# Antibody Fv design against an ArsR family transcriptional regulator

The target is an ArsR family transcriptional regulator from Bacillales.

Target sequence: MDNDIKQAIGIFKALGEENRMKITKILVTENNLCCTEISRELESIAGSTLSHHLKILTECGILSTYKDGTYKYYQVDHELLKRFAPFVLE

Starting Fv, numbered sequentially along each chain: VH: QVQLVQSGAEVKKPGASVKVSCKASGYNFLIYQMHWVRQAPGQGLEWMGETVPSTGYTTYNEKFKGKATMTRDTSTSTAYMELSSLRSEDTAVYYCTIRTAEKKALEYWGQGTLVTVSS VL: DIVMTQTPLSLSVTPGQPASISCRSSQSLVNRFGEIYLEWYLQKPGQSPKLLIYKVSNRASGVPDRFSGSGSGTGFTLKISRVEAEDVGVYYCFQYKERKGTFGGGTKLEIK

The predicted pose of the binder on its target:
């Protein structure tokens, strides 16, 4: 109850920014993207700004990250989105 | 070294079900989407669907919705594909394969599992 | 659904001669990221499929440089500059757009 409300607040704050909403929707459409691939869709976003957004999305649990070879890849948590922000999955 | 090892051949009667397993090793099972591909005897390859192993989220080819159920067990690094209400036209080789993040392609394939449906 | 049409259905080639296989999609394969996920696979007799080409033109590891891929939009080509006996099998194109994949019908390559 309290934890669910705290988690929801974190998710709403994370998705309450235009670029973070776009990043999330990109990863719903195409999973396992690295920073370079994500930035191509966002056009004109600085690499340090993108890293900041990815950190926020990861810290609240919307994204998870892993290393594969040289690059770091991101996955979206579909079940978390289904629970808290189902409109993003459409 | 990446390996996908599938369960052995199955012979089933019409109306039964079958569950094919695909045991993954040599990589982090959670990171690549697991795909399933069908090949009926003498026919081409047919994409059935994919599963995101970390969440179990699955996307099916519409042709196989209601026929196939794709699941996984992350504790054993094993993907599963179950076929229900088997008919003779379900006789095929079923492959598991993973789409790697770097190539964005079906880079590693299981050896295939023959499912034969006959009365 | 995106339909992938391969031509020819079969190809009989004298060793050392070139071969060319076409794949055509029912709609553009350019995704929202500006990428094209178009791959070529070879299935040798009795074996699982093997990745040859990914993202239209990139050779997979261990694939000889006599294999090349090209194309854009809706039309794609796999070329083998000099066919060898080990190239026998069935070639498939595959598209993957918006988390849905489609194989072409396949092209059987034989040695004359």
């Amino acid at each position: 109850m309290d934890n669910d409300i705290k988690q929801a607040i974190g998710i709403f704050k994370a998705l309450g920014e235009e670029n973070r909403m776009k990043i999330t929707k990109i990863l719903v459409t195409e999973n396992n993207l690295c920073c370079t691939e994500i930035s191509r869709e966002l056009e004109s976003i600085a690499g340090s700004t993108l890293s900041h957004h990815l950190k926020i999305l990861t810290e609240c649990g919307i994204l998870s990250t892993y290393k594969d070879g040289t690059y770091k890849y991101y996955q979206v948590d579909h079940e978390l989105l289904k629970r808290f922000a189902p409109f993003v999955l459409e | 070294q990446v390996q996908l090892v599938q369960s052995g051949a199955e012979v089933k009667k019409p109306g039964a079900s079958v569950k094919v397993s695909c045991k993954a090793s040599g990589y982090n099972f959670l990171i690549y989407q697991m795909h399933w591909v069908r090949q009926a005897p003498g026919q081409g390859l047919e994409w059935m669907g994919e599963t995101v192993p970390s969440t179990g989220y699955t996307t099916y080819n519409e042709k196989f919705k209601g026929k196939a159920t794709m699941t996984r067990d992350t504790s054993t690094s094993t993907a599963y594909m179950e076929l229900s209400s088997l008919r003779s036209e379900d006789t095929a080789v079923y492959y598991c394969t993973i789409r790697t993040a770097e190539k964005k392609a079906l880079e590693y394939w299981g050896q295939g599992t023959l499912v034969t449906v006959s009365s | 659904d995106i339909v992938m049409t391969q031509t020819p259905l079969s190809l009989s080639v004298t060793p050392g001669q070139p071969a060319s296989i076409s794949c055509r999609s029912s709609q553009s394969l350019v995704n929202r990221f500006g990428e094209i996920y178009l791959e070529w696979y070879l299935q040798k007799p009795g074996q699982s499929p093997k990745l040859l080409i990914y993202k239209v033109s990139n050779r997979a590891s261990g694939v000889p440089d006599r294999f090349s891929g090209s194309g854009s939009g809706t039309g794609f080509t796999l070329k083998i500059s000099r066919v060898e006996a080990e190239d026998v099998g069935v070639y498939y194109c595959f598209q993957y757009k918006e988390r849905k994949g489609t194989f072409g019908g396949g092209t059987k390559l034989e040695i004359k």

All structures and binding outcomes here come from prediction, and none has been measured.

## 1. Heavy-chain Q33H

Heavy-chain Q33H is superior to the starting design by the score. In CDR-H1, the glutamine hydrogen-bonds to target N32. Histidine instead bonds to the neighbouring N31 and packs against it, so the ring may help by combining a polar contact with a flat surface. This variant becomes the incumbent, the design on which the next mutation is made and judged.

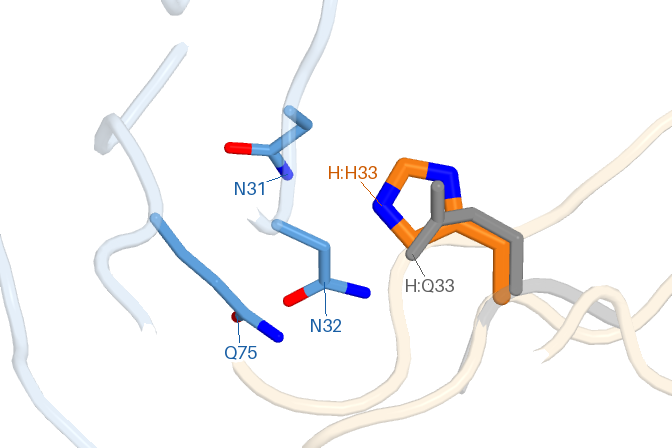
Heavy-chain Q33H beside target N31, N32 and Q75, with the old side chain gray, the new one orange and target residues blue. These views use one predicted model apiece and draw its polar contacts as dashes; only those that persist from model to model count as bonds in the text.

## 2. Light-chain F33R

Light-chain F33R is predicted to be advantageous. The CDR-L1 phenylalanine lies against target I26, T29, E30 and E41. Arginine forms a salt bridge with E30 and rests along target L33, E37 and E41. With three glutamates around it, a long, positive side chain plausibly suits this patch better than an uncharged ring. The mutation is carried forward.

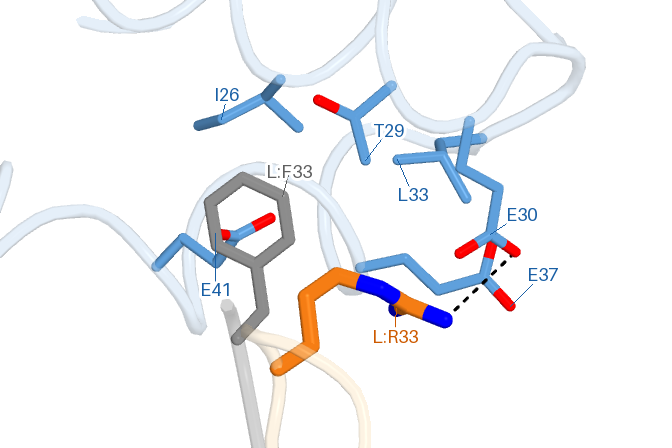
Light-chain F33R with target I26, T29, E30, L33, E37 and E41.

## 3. Heavy-chain T55D

By the score, heavy-chain T55D is superior. Threonine at this CDR-H2 position packs against target D77. Aspartate contacts target H78 and hydrogen-bonds to both its backbone and its side chain. These bonds apparently outweigh the cost of placing a negative charge near D77. The incumbent now carries Q33H/T55D in the heavy chain and F33R in the light chain.

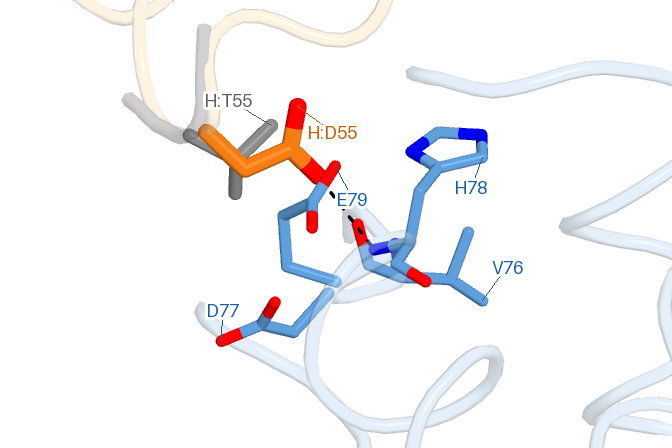
Heavy-chain T55D with target V76, D77, H78 and E79.

## 4. Heavy-chain V52L

Heavy-chain V52L is predicted to be damaging. The CDR-H2 valine only grazes target N31, Q75 and H78, whereas leucine presses against Q75. Meanwhile, heavy-chain L30 loses its packing on target Y66 and its backbone bond to Q75, and heavy-chain I31 leaves target D68. Leucine's particular shape may unseat CDR-H1 by pushing on Q75. Valine stays.

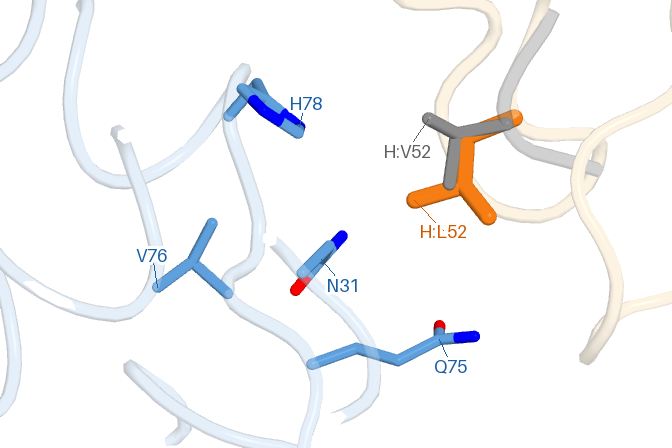
Heavy-chain V52L with target N31, Q75, V76 and H78.

## 5. Heavy-chain E102R

Heavy-chain E102R leaves the score essentially unchanged. In CDR-H3, glutamate brushes target Y73, and arginine brushes both Y73 and D68 without forming a salt bridge. The position seems too peripheral for even a charge reversal to matter. The incumbent stands.

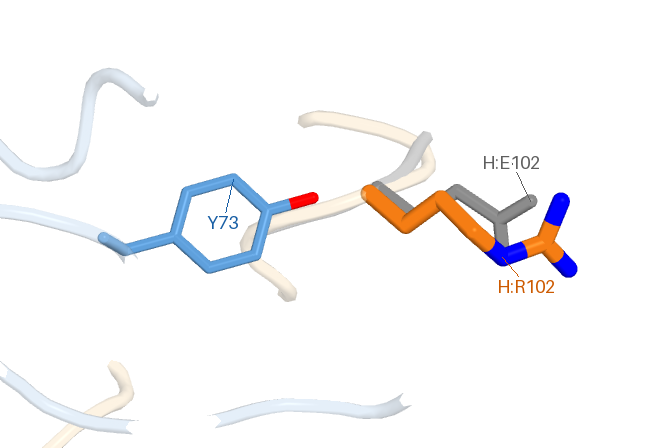
Heavy-chain E102R near target Y73.

## 6. Light-chain G101A

Light-chain G101A is predicted to be tolerated. Neither residue at this CDR-L3 position makes steady contact with the target. Elsewhere, light-chain R99 loses hydrogen bonds to target V28 and H78, while heavy-chain I31 gains packing on target Y73 and light-chain R33 on target E30. These indirect changes may cancel, and glycine is retained.

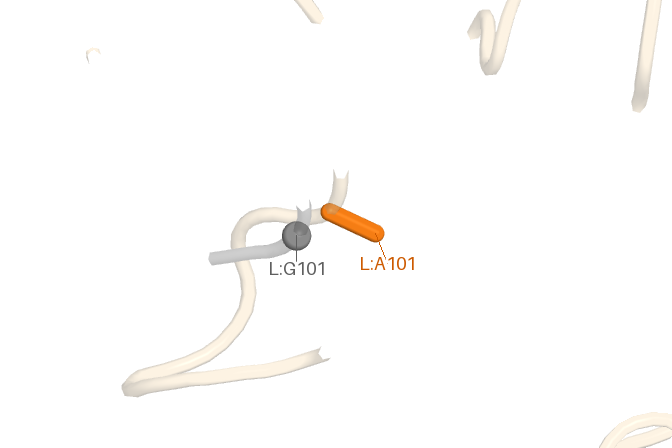
Light-chain G101A, with no target residue near enough to draw.

## 7. Light-chain Y37H

The score is about level for light-chain Y37H. The CDR-L1 tyrosine packs against target E30 and hydrogen-bonds to it, but the shorter histidine hardly reaches it. Light-chain R99 gains a bond to the backbone of target L27. Either this compensates, or the tyrosine contact adds little while light-chain R33 also holds E30. The mutation is not kept.

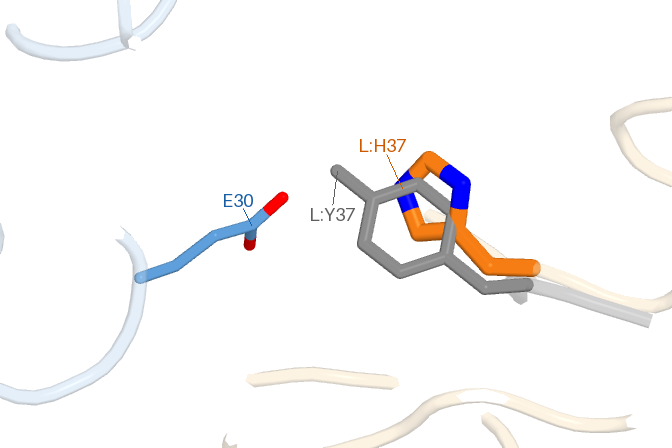
Light-chain Y37H beside target E30.

## 8. Heavy-chain H33Q

Heavy-chain H33Q, a return to the starting residue, is predicted to be tolerated. Glutamine gives up the ring's packing but keeps the hydrogen bond to target N31, whereas in the starting design it bonds to N32. Histidine's earlier advantage thus appears to depend on context: with the later mutations present, either side chain reaches N31. Histidine remains in the incumbent.

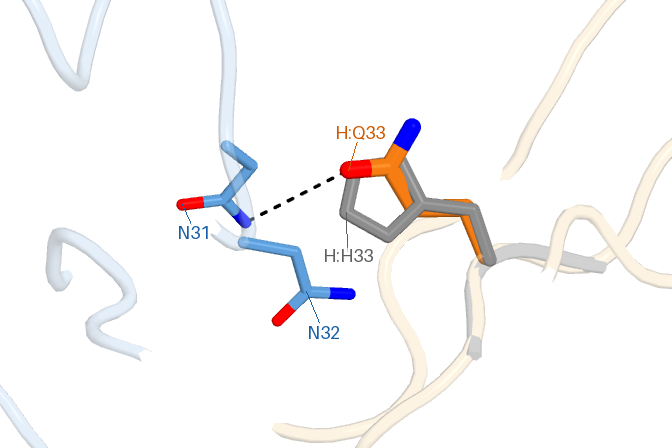
Heavy-chain H33Q with target N31 and N32.

## 9. Light-chain E98D

Light-chain E98D is neither superior nor inferior by the score. Both acids sit in CDR-L3 at the margin of target T29. Light-chain N31 gains a hydrogen bond to target E30, and light-chain R32 a salt bridge to target E41, yet these additions bring no clear benefit. Glutamate stays.

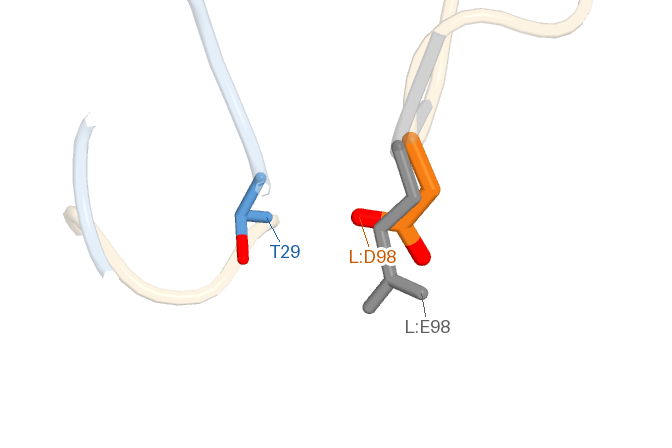
Light-chain E98D near target T29.

## 10. Heavy-chain D55G

Heavy-chain D55G is inferior by the score. Glycine removes the repulsion with target D77, but it forfeits every contact with H78 and only skims E79. Heavy-chain S54 loses its bond to target Q75, heavy-chain L30 leaves target Y66, and light-chain R99 releases the backbone of target V28. Together with the threonine comparison, this suggests that the aspartate's bonds to H78 help seat the wider interface. Aspartate is retained.

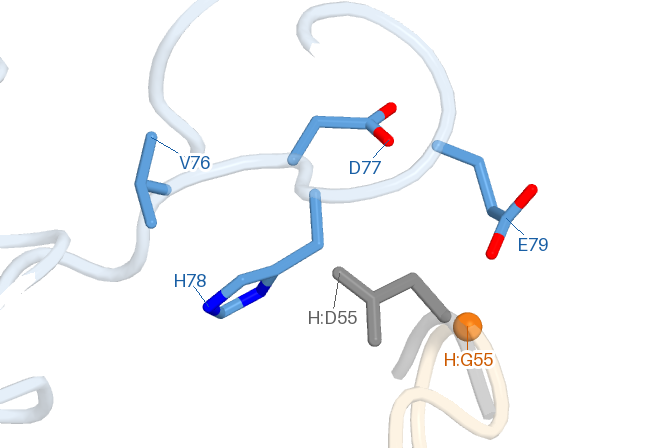
Heavy-chain D55G with target V76, D77, H78 and E79.

## 11. Heavy-chain Y57F

The prediction for heavy-chain Y57F is that it is tolerated. Both CDR-H2 rings pack against target H78, so the tyrosine hydroxyl appears dispensable. With nothing gained, the incumbent keeps tyrosine.

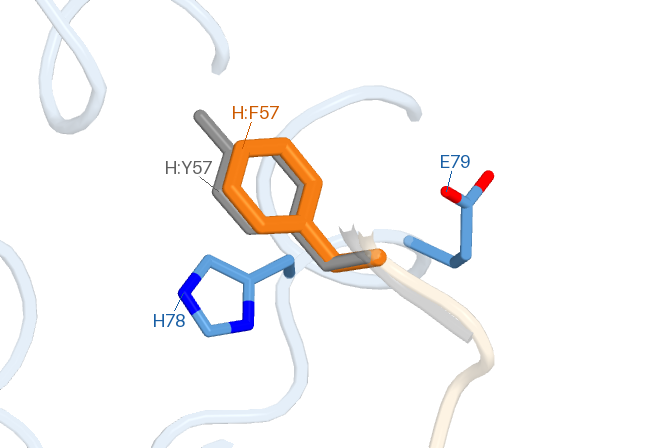
Heavy-chain Y57F with target H78 and E79.

## 12. Heavy-chain V52Y

Heavy-chain V52Y makes little difference to the score. Tyrosine turns valine's glancing contacts with target N31 and H78 into packing, while heavy-chain H33 loses its bond to N31 and light-chain R99 its bond to H78. Since this larger residue is accommodated, size alone cannot explain the leucine result. Where the bulk points probably matters more, as tyrosine does not press on target Q75. Valine is kept.

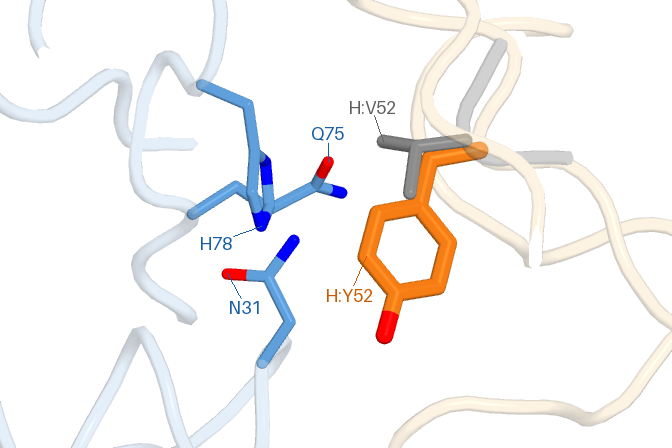
Heavy-chain V52Y with target N31, Q75 and H78.

## 13. Light-chain R99Q

Light-chain R99Q is predicted to be tolerated. The CDR-L3 arginine packs on target T29 and hydrogen-bonds to H78 and the V28 backbone. Glutamine instead lies against target E30 and bonds to the N31 backbone. This stretch of the target seems to offer alternative partners for a flexible polar side chain. The incumbent is unchanged.

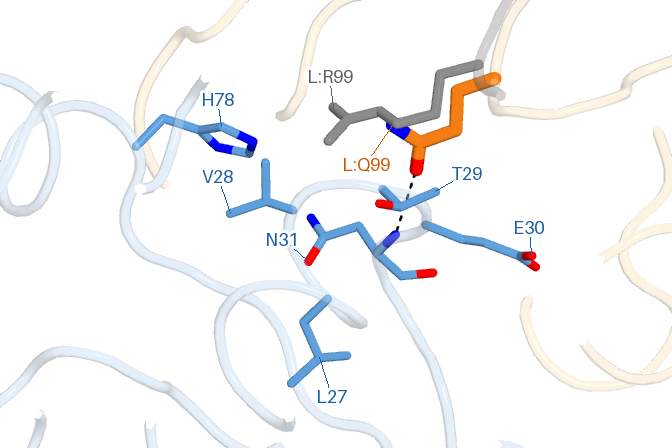
Light-chain R99Q with target V28, T29, E30, N31 and H78.

## 14. Heavy-chain K104N

Heavy-chain K104N is far inferior by the score. The CDR-H3 lysine forms a salt bridge with target E37 and a hydrogen bond to the N32 backbone. The shorter, neutral asparagine makes neither and settles on target N31. Heavy-chain L30 and I31 also lose their packing on target Y66 and D68, respectively, and I31 loses its backbone bond to Q75. New contacts elsewhere do not make up the loss, which suggests that lysine's reach and charge anchor the whole arrangement. Lysine stays.

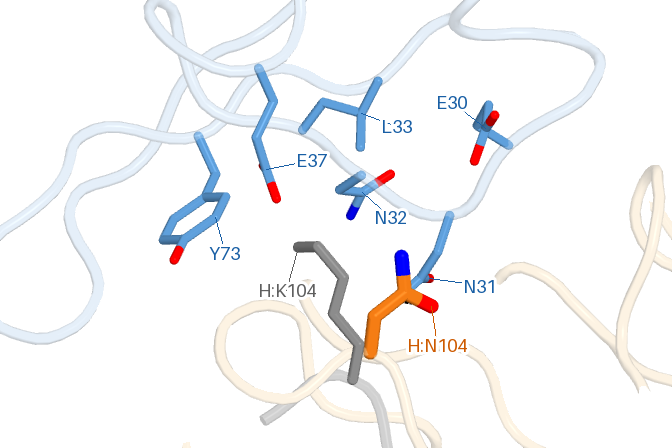
Heavy-chain K104N with target N31, N32, L33 and E37.

## 15. Heavy-chain Y57R

For heavy-chain Y57R, the predicted effect is damaging. Arginine still packs against target H78, so the local contacts do not explain the result. Farther away, heavy-chain L30 loses target Y66 and Q75, and heavy-chain I31 loses D68, although light-chain R32 gains a salt bridge to target E41. Given that phenylalanine is tolerated, an aromatic ring here may help keep the heavy chain in position. The variant is set aside.

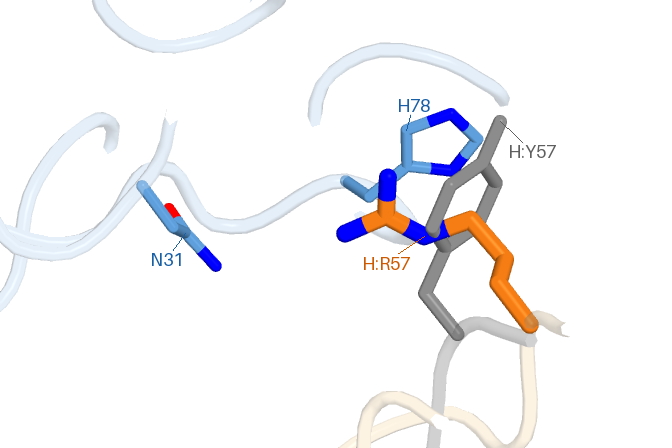
Heavy-chain Y57R with target N31 and H78.

## 16. Heavy-chain I31A

Heavy-chain I31A is level with the incumbent by the score. Alanine preserves this CDR-H1 position's backbone bonds to target N32 and Q75 and its packing on Y66, but no longer reaches D68. Heavy-chain A101 and E102 pick up D68 through their backbones, which may compensate. Isoleucine is retained.

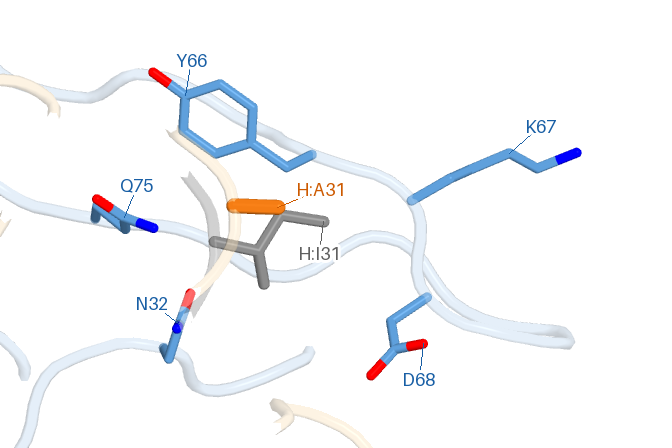
Heavy-chain I31A with target N32, Y66, D68 and Q75.

## 17. Heavy-chain I31F

Heavy-chain I31F is predicted to be tolerated. Phenylalanine keeps the backbone bonds to target N32 and Q75, packs on Y66 and adds a backbone bond to it, while giving up D68. Small, branched and aromatic residues all fare alike here, suggesting that the backbone matters more than side-chain size. The incumbent stands.

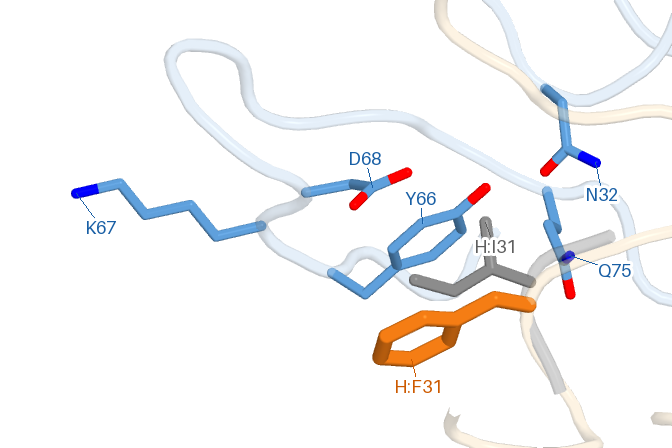
Heavy-chain I31F with target N32, Y66, D68 and Q75.

## The resulting design

The best design is variant 3, with heavy-chain Q33H/T55D and light-chain F33R. It is far superior to the start by the score, and its interface is predicted with confidence.

Final sequence: VH: QVQLVQSGAEVKKPGASVKVSCKASGYNFLIYHMHWVRQAPGQGLEWMGETVPSDGYTTYNEKFKGKATMTRDTSTSTAYMELSSLRSEDTAVYYCTIRTAEKKALEYWGQGTLVTVSS VL: DIVMTQTPLSLSVTPGQPASISCRSSQSLVNRRGEIYLEWYLQKPGQSPKLLIYKVSNRASGVPDRFSGSGSGTGFTLKISRVEAEDVGVYYCFQYKERKGTFGGGTKLEIK

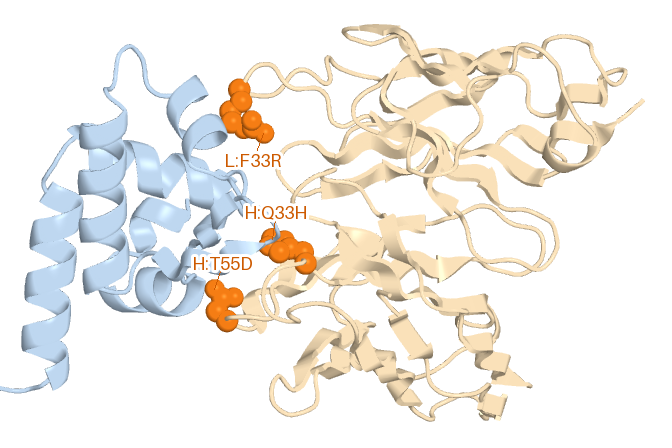
The final complex, with the target pale blue, the binder pale orange and side chains that differ from the start as orange spheres.

## What this target wants from a binder

The predictions favor long, positive side chains at the target's acidic patch: lysine at heavy-chain 104 for E37 and the N32 backbone, and arginine at light-chain 33 for E30. The nearby target R40 is met by light-chain E35, a pairing that no mutation tests directly.

At target H78, they favor a short hydrogen-bond acceptor, aspartate, at heavy-chain 55 and an aromatic ring at heavy-chain 57. Target N31 takes a polar partner at heavy-chain 33, where histidine and glutamine are comparable once the other changes are in place.

CDR-H1 should stay seated against target Y66, D68 and Q75. Every inferior variant loses the packing of heavy-chain L30 on Y66, although that association does not establish cause. There is more latitude at heavy-chain 31 and 102 and at light-chain 37, 98, 99 and 101.

The substitutions to avoid in the heavy chain are, above all, asparagine at 104, and also glycine at 55, arginine at 57 and leucine at 52. Extra light-chain contacts around target R40 and E41 accompany both tolerated and damaging mutations, so they are no sign of stronger predicted binding on their own.